# Side-chain substitutions in a minibinder against 7-cyano-7-deazaguanine reductase

A phenylalanine in a loop, flanked by leucine and proline, marks this binding site on the NADPH-dependent 7-cyano-7-deazaguanine reductase of Pseudomonas entomophila. The binder is a helical protein of 75 residues. All structures and binding effects described here are inferred by computation, not observed experimentally.

Target sequence: MHPAAEHSPLGKSSEYIATYTPSLLFPIPRLAKWAELGVSGDALPWQGVDYWNCFELSWLLPSGKPVVAIGEFAIPCDSPNIIESKSFKLYLNSLNQTKFESVAQLQACLAKDLSAAAGKVVAVKVSTLADVEAQGVTTLPGQCIDALDVTIDNYEQPQPELLRCSTERVVEETVHSHLLKSNCPVTGQPDWGSVVVEYKGRALDHASLLTYLISFRQHADFHEQCVERIYLDLKKLLQPEYLTVYARYVRRGGLDINPYRSTRAISPENLRLVRQ

Starting binder: GERYEDMSRYVRNEFRKVETGRQLPKYFIHFAEMALKKFEGIADDPNAKRAFKGSDEELEAMLRLLRRLIRRAKQ

A model of the two together, with the target as the first chain:
């Protein structure tokens, strides 16, 4: 804080940058992260989207009067890059003192900059506070498994060997947990999340799913890669007719990140939970 | 609060995962090239540079590292 205000004449930092600066966006290639999962970029085993919600979006009317709104961004799961979240926040702050003639002009600016960083078209929706207030908060579908009594031996790394089927019967069910946590590989900060698993396949042992999800607790990975890892591990175990893994992360810096991966080409609802 | 310092450290850590002196995977060469372009852009943009917490010496060291890795990977 105080000691970090200025280090040398070469590097100068400020509290935030309010001058429009799209060069702040920092892309991270998905291919390197997919290689860690054994996934080829030529044939992704999923479809999906990364939903981002921005709760601190602001700009100026031509008169100079400020406006606030809620931003929704949909990044295709097959974009060449993800966007690093701190850089995303800095970019959005850089708009705070920029005049736009209309919401449409603002949306076009956001879409252009975010699409350039992601390497594929990013859908942008800017909503009024009133419209978002009317939606409220909701709960995840399916059975919450968090009350199960489990003993934990591993917090350090994802351990797919913990996963078990309860029977060989094919079932169709939706379950969720609020006990997903990992650490940001960039900042080291905890990333708290809720995850929904919807599938038709070999019956998943719920206690084993819970112990498996808890094994992420001290693992460092991006939100998107955590969901992709969970998806792959479950697909291997369950051999499902369909599988969806959808995580809703707690917001940080006014942004939340919500990766969705599925065997099916269905767009999920961008729902809001009490911790978002 | 919002600083680029963590990104420099993240990039260094990613390249530590591959052993120096062995052939880098092609996807890591692509990542190194993209990172080089990005850090060069930070050095040339006064607003982006103000978001970067590290010294100019640290930024130049990162640029030299990335250039060296890319050069060796292309031999």
């Amino acid at each position: 804080m105080h000691p970090a205000a200025e280090h040398s004449p070469l590097g100068k930092s400020s509290e935030y940058i309010a001058t429009y600066t799209p060069s702040l966006l920092f892309p991270i290639p998905r291919l390197a992260k997919w290689a860690e999962l054994g996934v080829s970029g030529d044939a992704l085993p999923w479809q999906g989207v990364d939903y981002w919600n921005c709760f601190e979006l602001s700009w100026l009317l031509p008169s100079g009067k400020p406006v606030v709104a809620i931003g929704e961004f949909a990044i295709p799961c097959d974009s060449p890059n993800i966007i690093e979240s701190k850089s995303f926040k800095l970019y959005l702050n850089s708009l705070n003192q920029t005049k736009f003639e209309s919401v449409a002009q603002l949306q076009a600016c956001l879409a252009k900059d975010l699409s350039a960083a992601a390497g594929k078209v990013v859908a942008v929706k800017v909503s009024t506070l009133a419209d978002v207030e009317a939606q409220g908060v909701t709960t995840l579908p399916g059975q919450c498994i968090d009350a199960l009594d489990v003993t934990i031996d591993n917090y350090e790394q994802p351990q797919p060997e913990l996963l078990r089927c309860s029977t060989e019967r094919v079932v169709e069910e939706t379950v969720h947990s609020h006990l997903l946590k990992s650490n940001c590989p960039v900042t080291g900060q905890p990333d708290w999340g809720s995850v929904v698993v919807e599938y038709k396949g070999r019956a998943l042992d719920h206690a084993s799913l819970l112990t498996y999800l808890i094994s992420f607790r001290q693992h460092a990975d991006f939100h998107e890669q955590c969901v992709e890892r969970i998806y792959l591990d479950l697909k291997k175990l369950l051999q499902p007719e369909y599988l969806t893994v959808y995580a809703r992360y707690v917001r940080r810096g006014g942004l939340d990140i919500n990766p969705y991966r599925s065997t099916r080409a269905i767009s999920p609802e961008n729902l809001r939970l009490v911790r978002q | 609060g919002e600083r680029y310092e963590d990104m420099s450290r993240y990039v260094r850590n990613e390249f530590r995962k591959v052993e120096t002196g062995r052939q880098l995977p092609k996807y890591f060469i692509h990542f190194a090239e993209m990172a080089l372009k990005k850090f060069e852009g930070i050095a040339d943009d006064p607003n982006a540079k103000r978001a970067f917490k590290g010294s100019d010496e640290e930024l130049e060291a990162m640029l030299r590292l990335l250039r060296r890795l890319i050069r060796r990977a292309k031999q």

That phenylalanine, target Phe26, meets side chains from the binder's first two helices. Helix 1 also reaches target Pro185, Val186 and Phe222, helix 2 follows the target from Ser23 to Ala35, and helix 3 touches target Thr21. Each mutant is compared with the baseline, the best design up to that point.

1. F52L replaces a helix 3 phenylalanine that has no stable contact with the target. The mutant is a better predicted binder and becomes the baseline. Leu52 and its neighbor Ala51 both settle against target Leu24, while binder Glu2 leaves target Lys86, Lys89 and Leu90. The smaller side chain probably lets helix 3 fit against Leu24 in a way the ring does not.

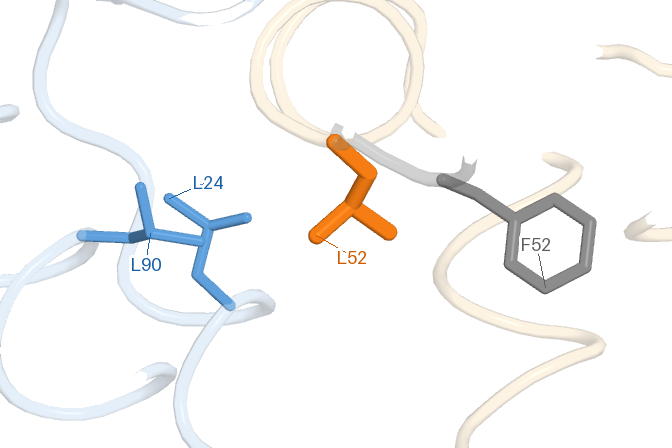
F52L is shown with the old side chain in gray, the new one in orange, and target Leu24 and Leu90 in blue. Each close-up shows one of several predicted models, with close polar atoms joined by dashes; the description keeps to bonds found in a majority of the models.

2. R3P/Y10Q alters two helix 1 residues: Arg3, which has no lasting target partner, and Tyr10, which lies against target Pro185, Val186 and Phe222. The calculation strongly disfavors the pair. No reliable binding geometry emerges. Proline could disturb the start of the helix, and glutamine lacks the ring that covers the hydrophobic patch, but the two effects cannot be separated.

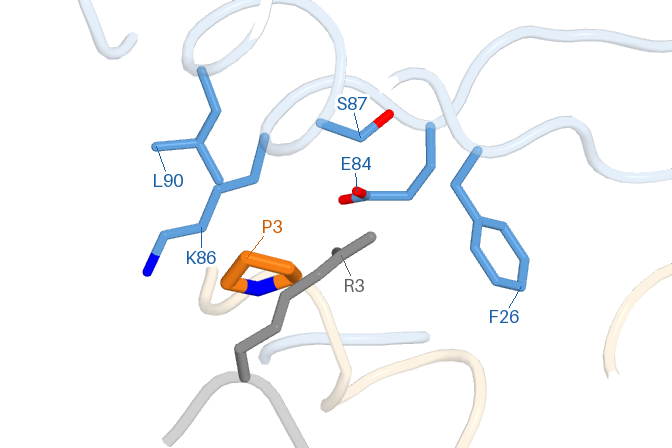
R3P is overlaid on the earlier design's pose, near target Phe26, Lys86 and Leu90.

3. M7L puts a branched side chain in place of the helix 1 methionine that touches target Phe26 and Val186. Predicted binding is essentially unchanged, and Met7 stays. Leu7 keeps Phe26 and trades Val186 for target Glu84, suggesting that either hydrophobic side chain can serve here.

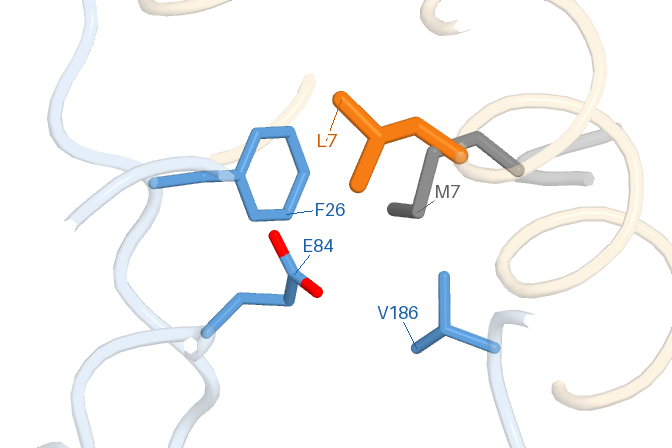
M7L is shown with target Phe26, Glu84 and Val186.

4. M34F/A51T changes Met34 in helix 2, which rests on target Pro27 and Pro29, and Ala51 in helix 3, which meets target Ile17 and Leu24. This mutant is inferior by the score. Phe34 retains both prolines, Thr51 keeps only Leu24, and binder Tyr10 picks up target Ile28. Extra bulk at either position may spoil the fit.

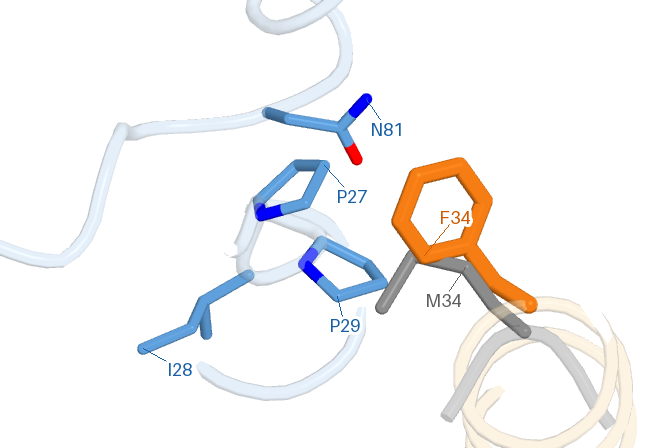
M34F appears beside target Pro27, Ile28 and Pro29.

5. Y10N on its own places a short amide where the binder's tyrosine covers target Pro185, Val186 and Phe222. The predicted loss is large. The binder can no longer be placed with confidence, probably because this nonpolar patch needs the reach and broad face of the ring.

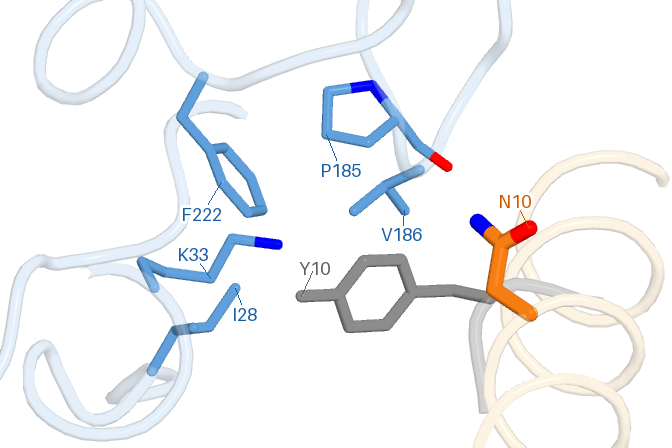
Y10N is overlaid on the earlier design's pose, with target Pro185, Val186 and Phe222.

6. Y10L/K38I makes the same tyrosine aliphatic and replaces Lys38 of helix 2, which lies along target Phe26 and hydrogen-bonds to the backbone of target Ser23 and Leu25. The result is a far poorer predicted binder, with no dependable pose. Isoleucine cannot make those side-chain hydrogen bonds, and leucine is shorter than tyrosine; either substitution, or both, could be responsible.

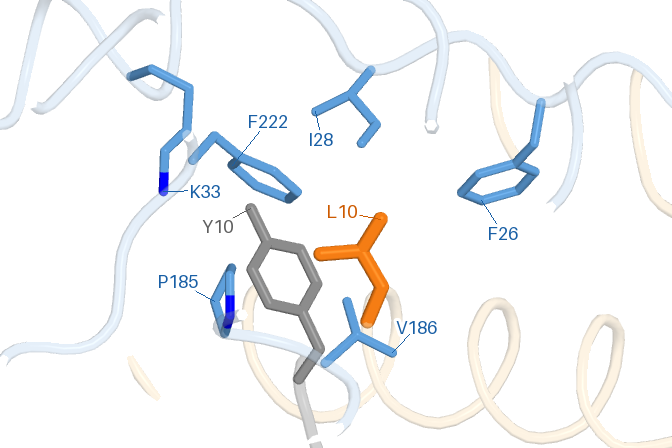
Y10L is shown with target Phe26, Pro185, Val186 and Phe222.

7. Y10V sets a small, β-branched residue in place of the binder ring facing target Pro185, Val186 and Phe222. By the score it is far inferior, and its placement on the target is uncertain. Hydrophobic character alone seems insufficient at this position, and valine is also a weak helix former.

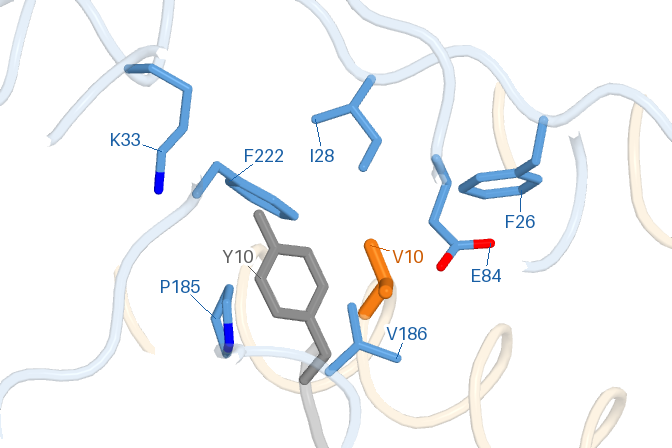
Y10V appears with target Ile28, Pro185, Val186 and Phe222.

8. K17R/Y27R introduces two arginines. Lys17 in helix 1 forms a salt bridge with target Glu36 close to target Lys33, while Tyr27 in helix 2 leans on target Ala32 and Ala35. This combination is heavily disfavored by the calculation, which finds no convincing pose. K17R preserves the charge, so placing arginine against the small nonpolar alanines is the more drastic change chemically, although neither substitution is tested alone.

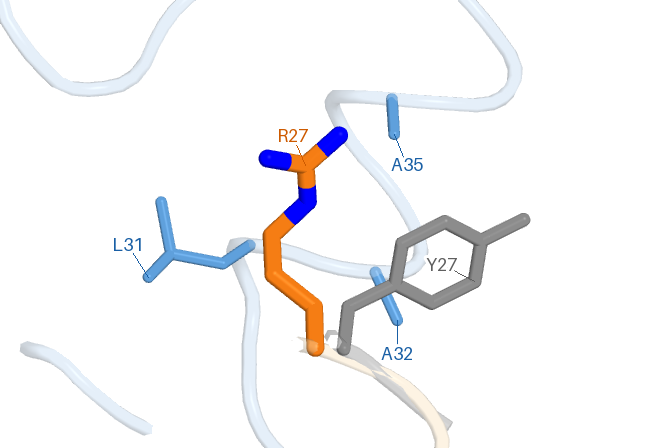
Y27R is shown beside target Leu31, Ala32 and Ala35.

9. M34W brings an indole to the helix 2 position that contacts target Pro27 and Pro29. A predicted loss follows. Trp34 still touches both prolines, and binder Arg50 gains target Ile17, but binder Met7, His30 and Asn47 lose target Val186, Pro29 and Thr19, respectively. Such scattered changes suggest that the large ring shifts the binder on the surface.

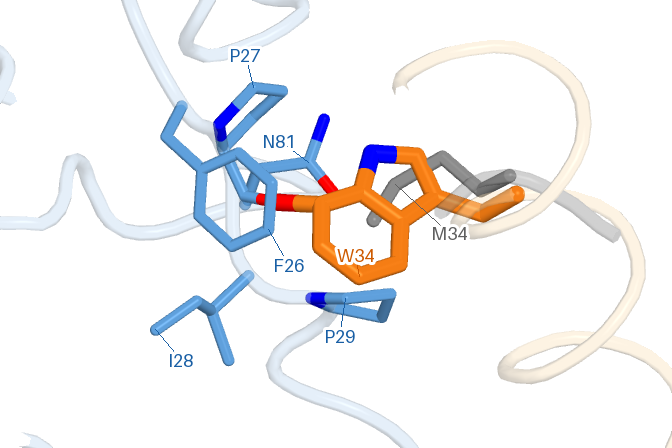
M34W appears with target Phe26, Pro27 and Pro29.

10. M34V shortens that same binder methionine over target Pro27 and Pro29. The calculation strongly favors it, and Val34 joins Leu52 in the baseline. Valine touches the same prolines, so the contacts alone do not explain the gain. A compact side chain may sit more comfortably against these rigid rings, which would agree with the poorer predictions for the tryptophan and phenylalanine mutants.

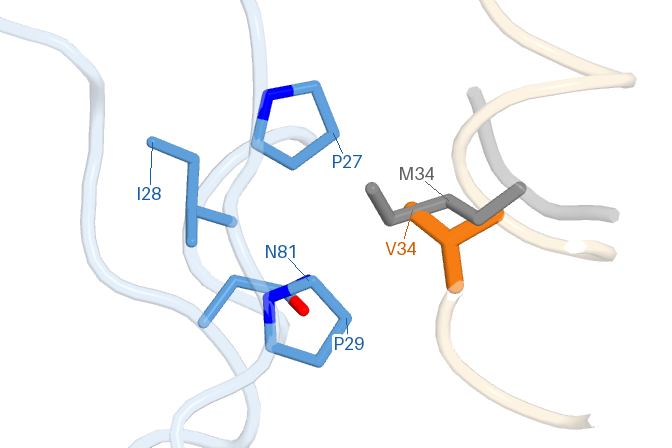
M34V is shown with target Pro27, Ile28 and Pro29.

11. K53I replaces a lysine in a binder loop that only grazes target Glu15. The mutant is a poorer predicted binder. Ile53 finds no consistent partner, and the contacts say little about why it fares worse. It may give up a weak electrostatic attraction while exposing a hydrophobic group to solvent.

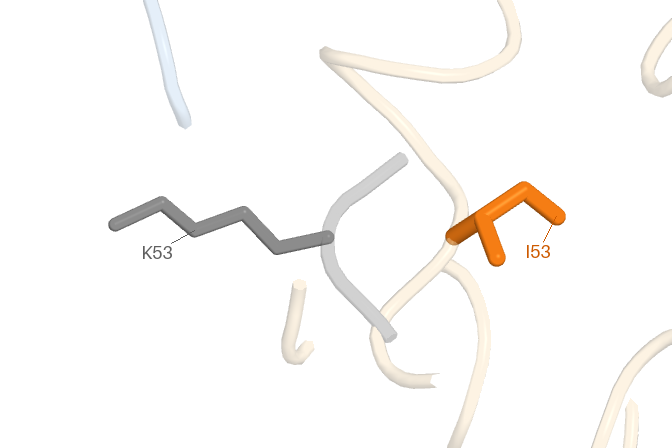
K53I is shown with the old binder overlaid on the new pose and no target residue near enough to draw.

12. H30R/L52K puts positive charges at His30 in helix 2, which touches target Pro29, and Leu52 in helix 3, which touches target Leu24. Together they bring a large predicted loss. Neither new side chain stays in contact with the target, although binder Glu2 reaches target Ser14 and binder Arg50 forms a salt bridge with target Glu15. These polar additions apparently cannot replace the lost packing, and each substitution's share is unresolved.

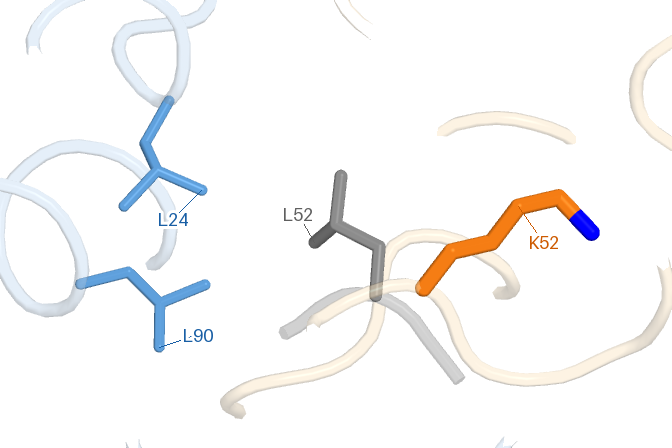
L52K appears with target Leu24 and Leu90.

13. R3F/R9M exchanges two helix 1 arginines, Arg3 brushing target Leu90 and Arg9 just reaching target Val186. The mutant is far superior by the score, and both substitutions enter the baseline. Phe3 lies against target Phe26, whereas Met9 has no persistent target contact. Binder Glu2 gains a salt bridge to target Lys86, and binder Asp6 and Ala48 meet target Thr187 and Leu24, respectively. Aromatic packing and less positive charge near Lys86 are both plausible reasons, so the credit belongs to the pair.

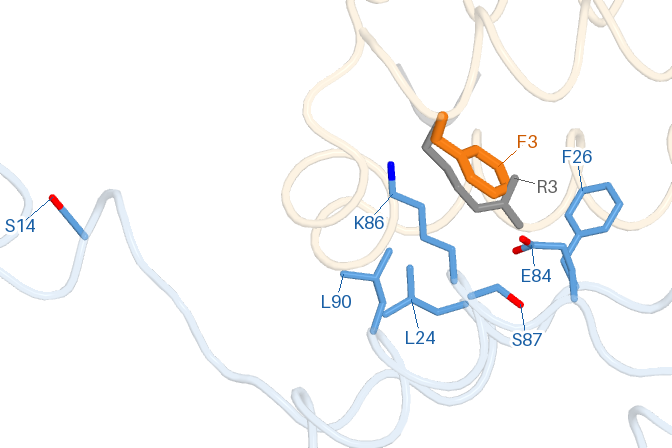
R3F is shown with target Leu24, Phe26, Lys86 and Leu90.

14. A35Y enlarges a helix 2 alanine that makes only glancing contact with target Phe26. It is disfavored by the calculation. Tyr35 nevertheless contacts target Phe26 and Pro29 and hydrogen-bonds to the backbone of target Pro27. Binder Ile42 also gains Phe26, while binder Ala48 loses target Leu24. The added contacts do not account for the result; perhaps making room for the ring strains the fit elsewhere.

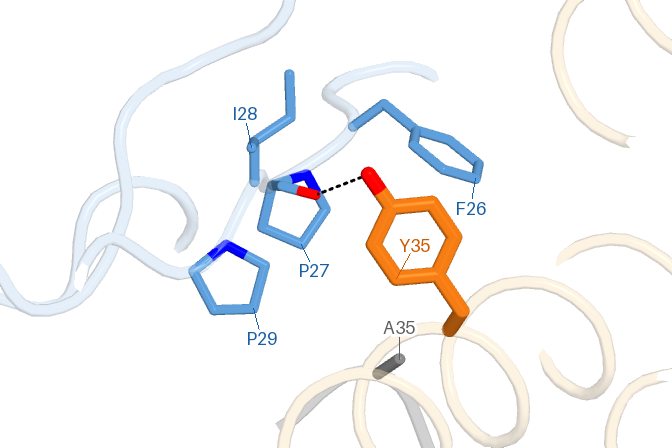
A35Y appears beside target Phe26, Pro27 and Pro29.

15. Y10I substitutes isoleucine for the binder tyrosine on target Pro185, Val186 and Phe222. This is a much poorer predicted binder. Ile10 keeps Val186 but exchanges Pro185 and Phe222 for target Phe26, Ile28 and Glu84. Binder Phe3 moves from Phe26 to target Ser87 and Leu90, binder Asp6 trades target Thr187 for a salt bridge with Lys86, and binder Ala48 leaves target Leu24. Without the tyrosine, helix 1 appears to slip into a less favorable position.

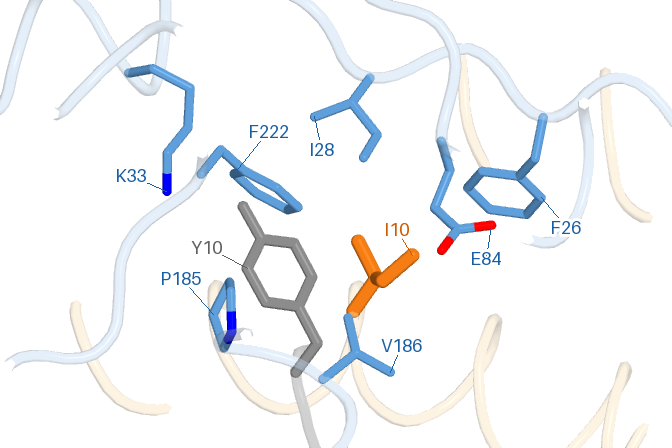
Y10I is shown with target Phe26, Ile28, Glu84, Pro185, Val186 and Phe222.

The best design of the series is mutant 13, which carries R3F/R9M/M34V/F52L relative to the start. It is a far better predicted binder than the starting design, and its interface is modelled with confidence.

Final binder: GEFYEDMSMYVRNEFRKVETGRQLPKYFIHFAEVALKKFEGIADDPNAKRALKGSDEELEAMLRLLRRLIRRAKQ

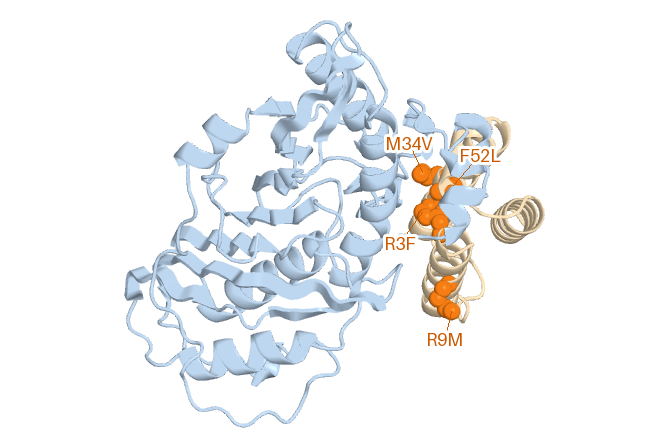
The final complex is shown with the target in pale blue, the binder in pale orange and the substituted side chains as orange spheres.

The predictions favor a binder that surrounds target Phe26 and covers the nonpolar patches nearby. Binder Phe3, Met7, Lys38 and Phe39 enclose that ring, with leucine about equivalent at position 7 and Lys38 also hydrogen-bonding to the target backbone. Tyrosine at binder position 10, against target Pro185, Val186 and Phe222, is the clearest preference: every mutant that replaces it shows a large predicted loss. Compact valine at binder position 34 suits target Pro27 and Pro29, and leucine at 52 suits target Leu24. Binder Phe3 and Met9 are supported only as a pair, and the case for keeping Tyr27, His30 and Lys38 likewise rests on double mutants. The calculations argue against large rings at binder positions 34 and 35, isoleucine at 53 and, more tentatively, charged side chains facing the target's nonpolar patches.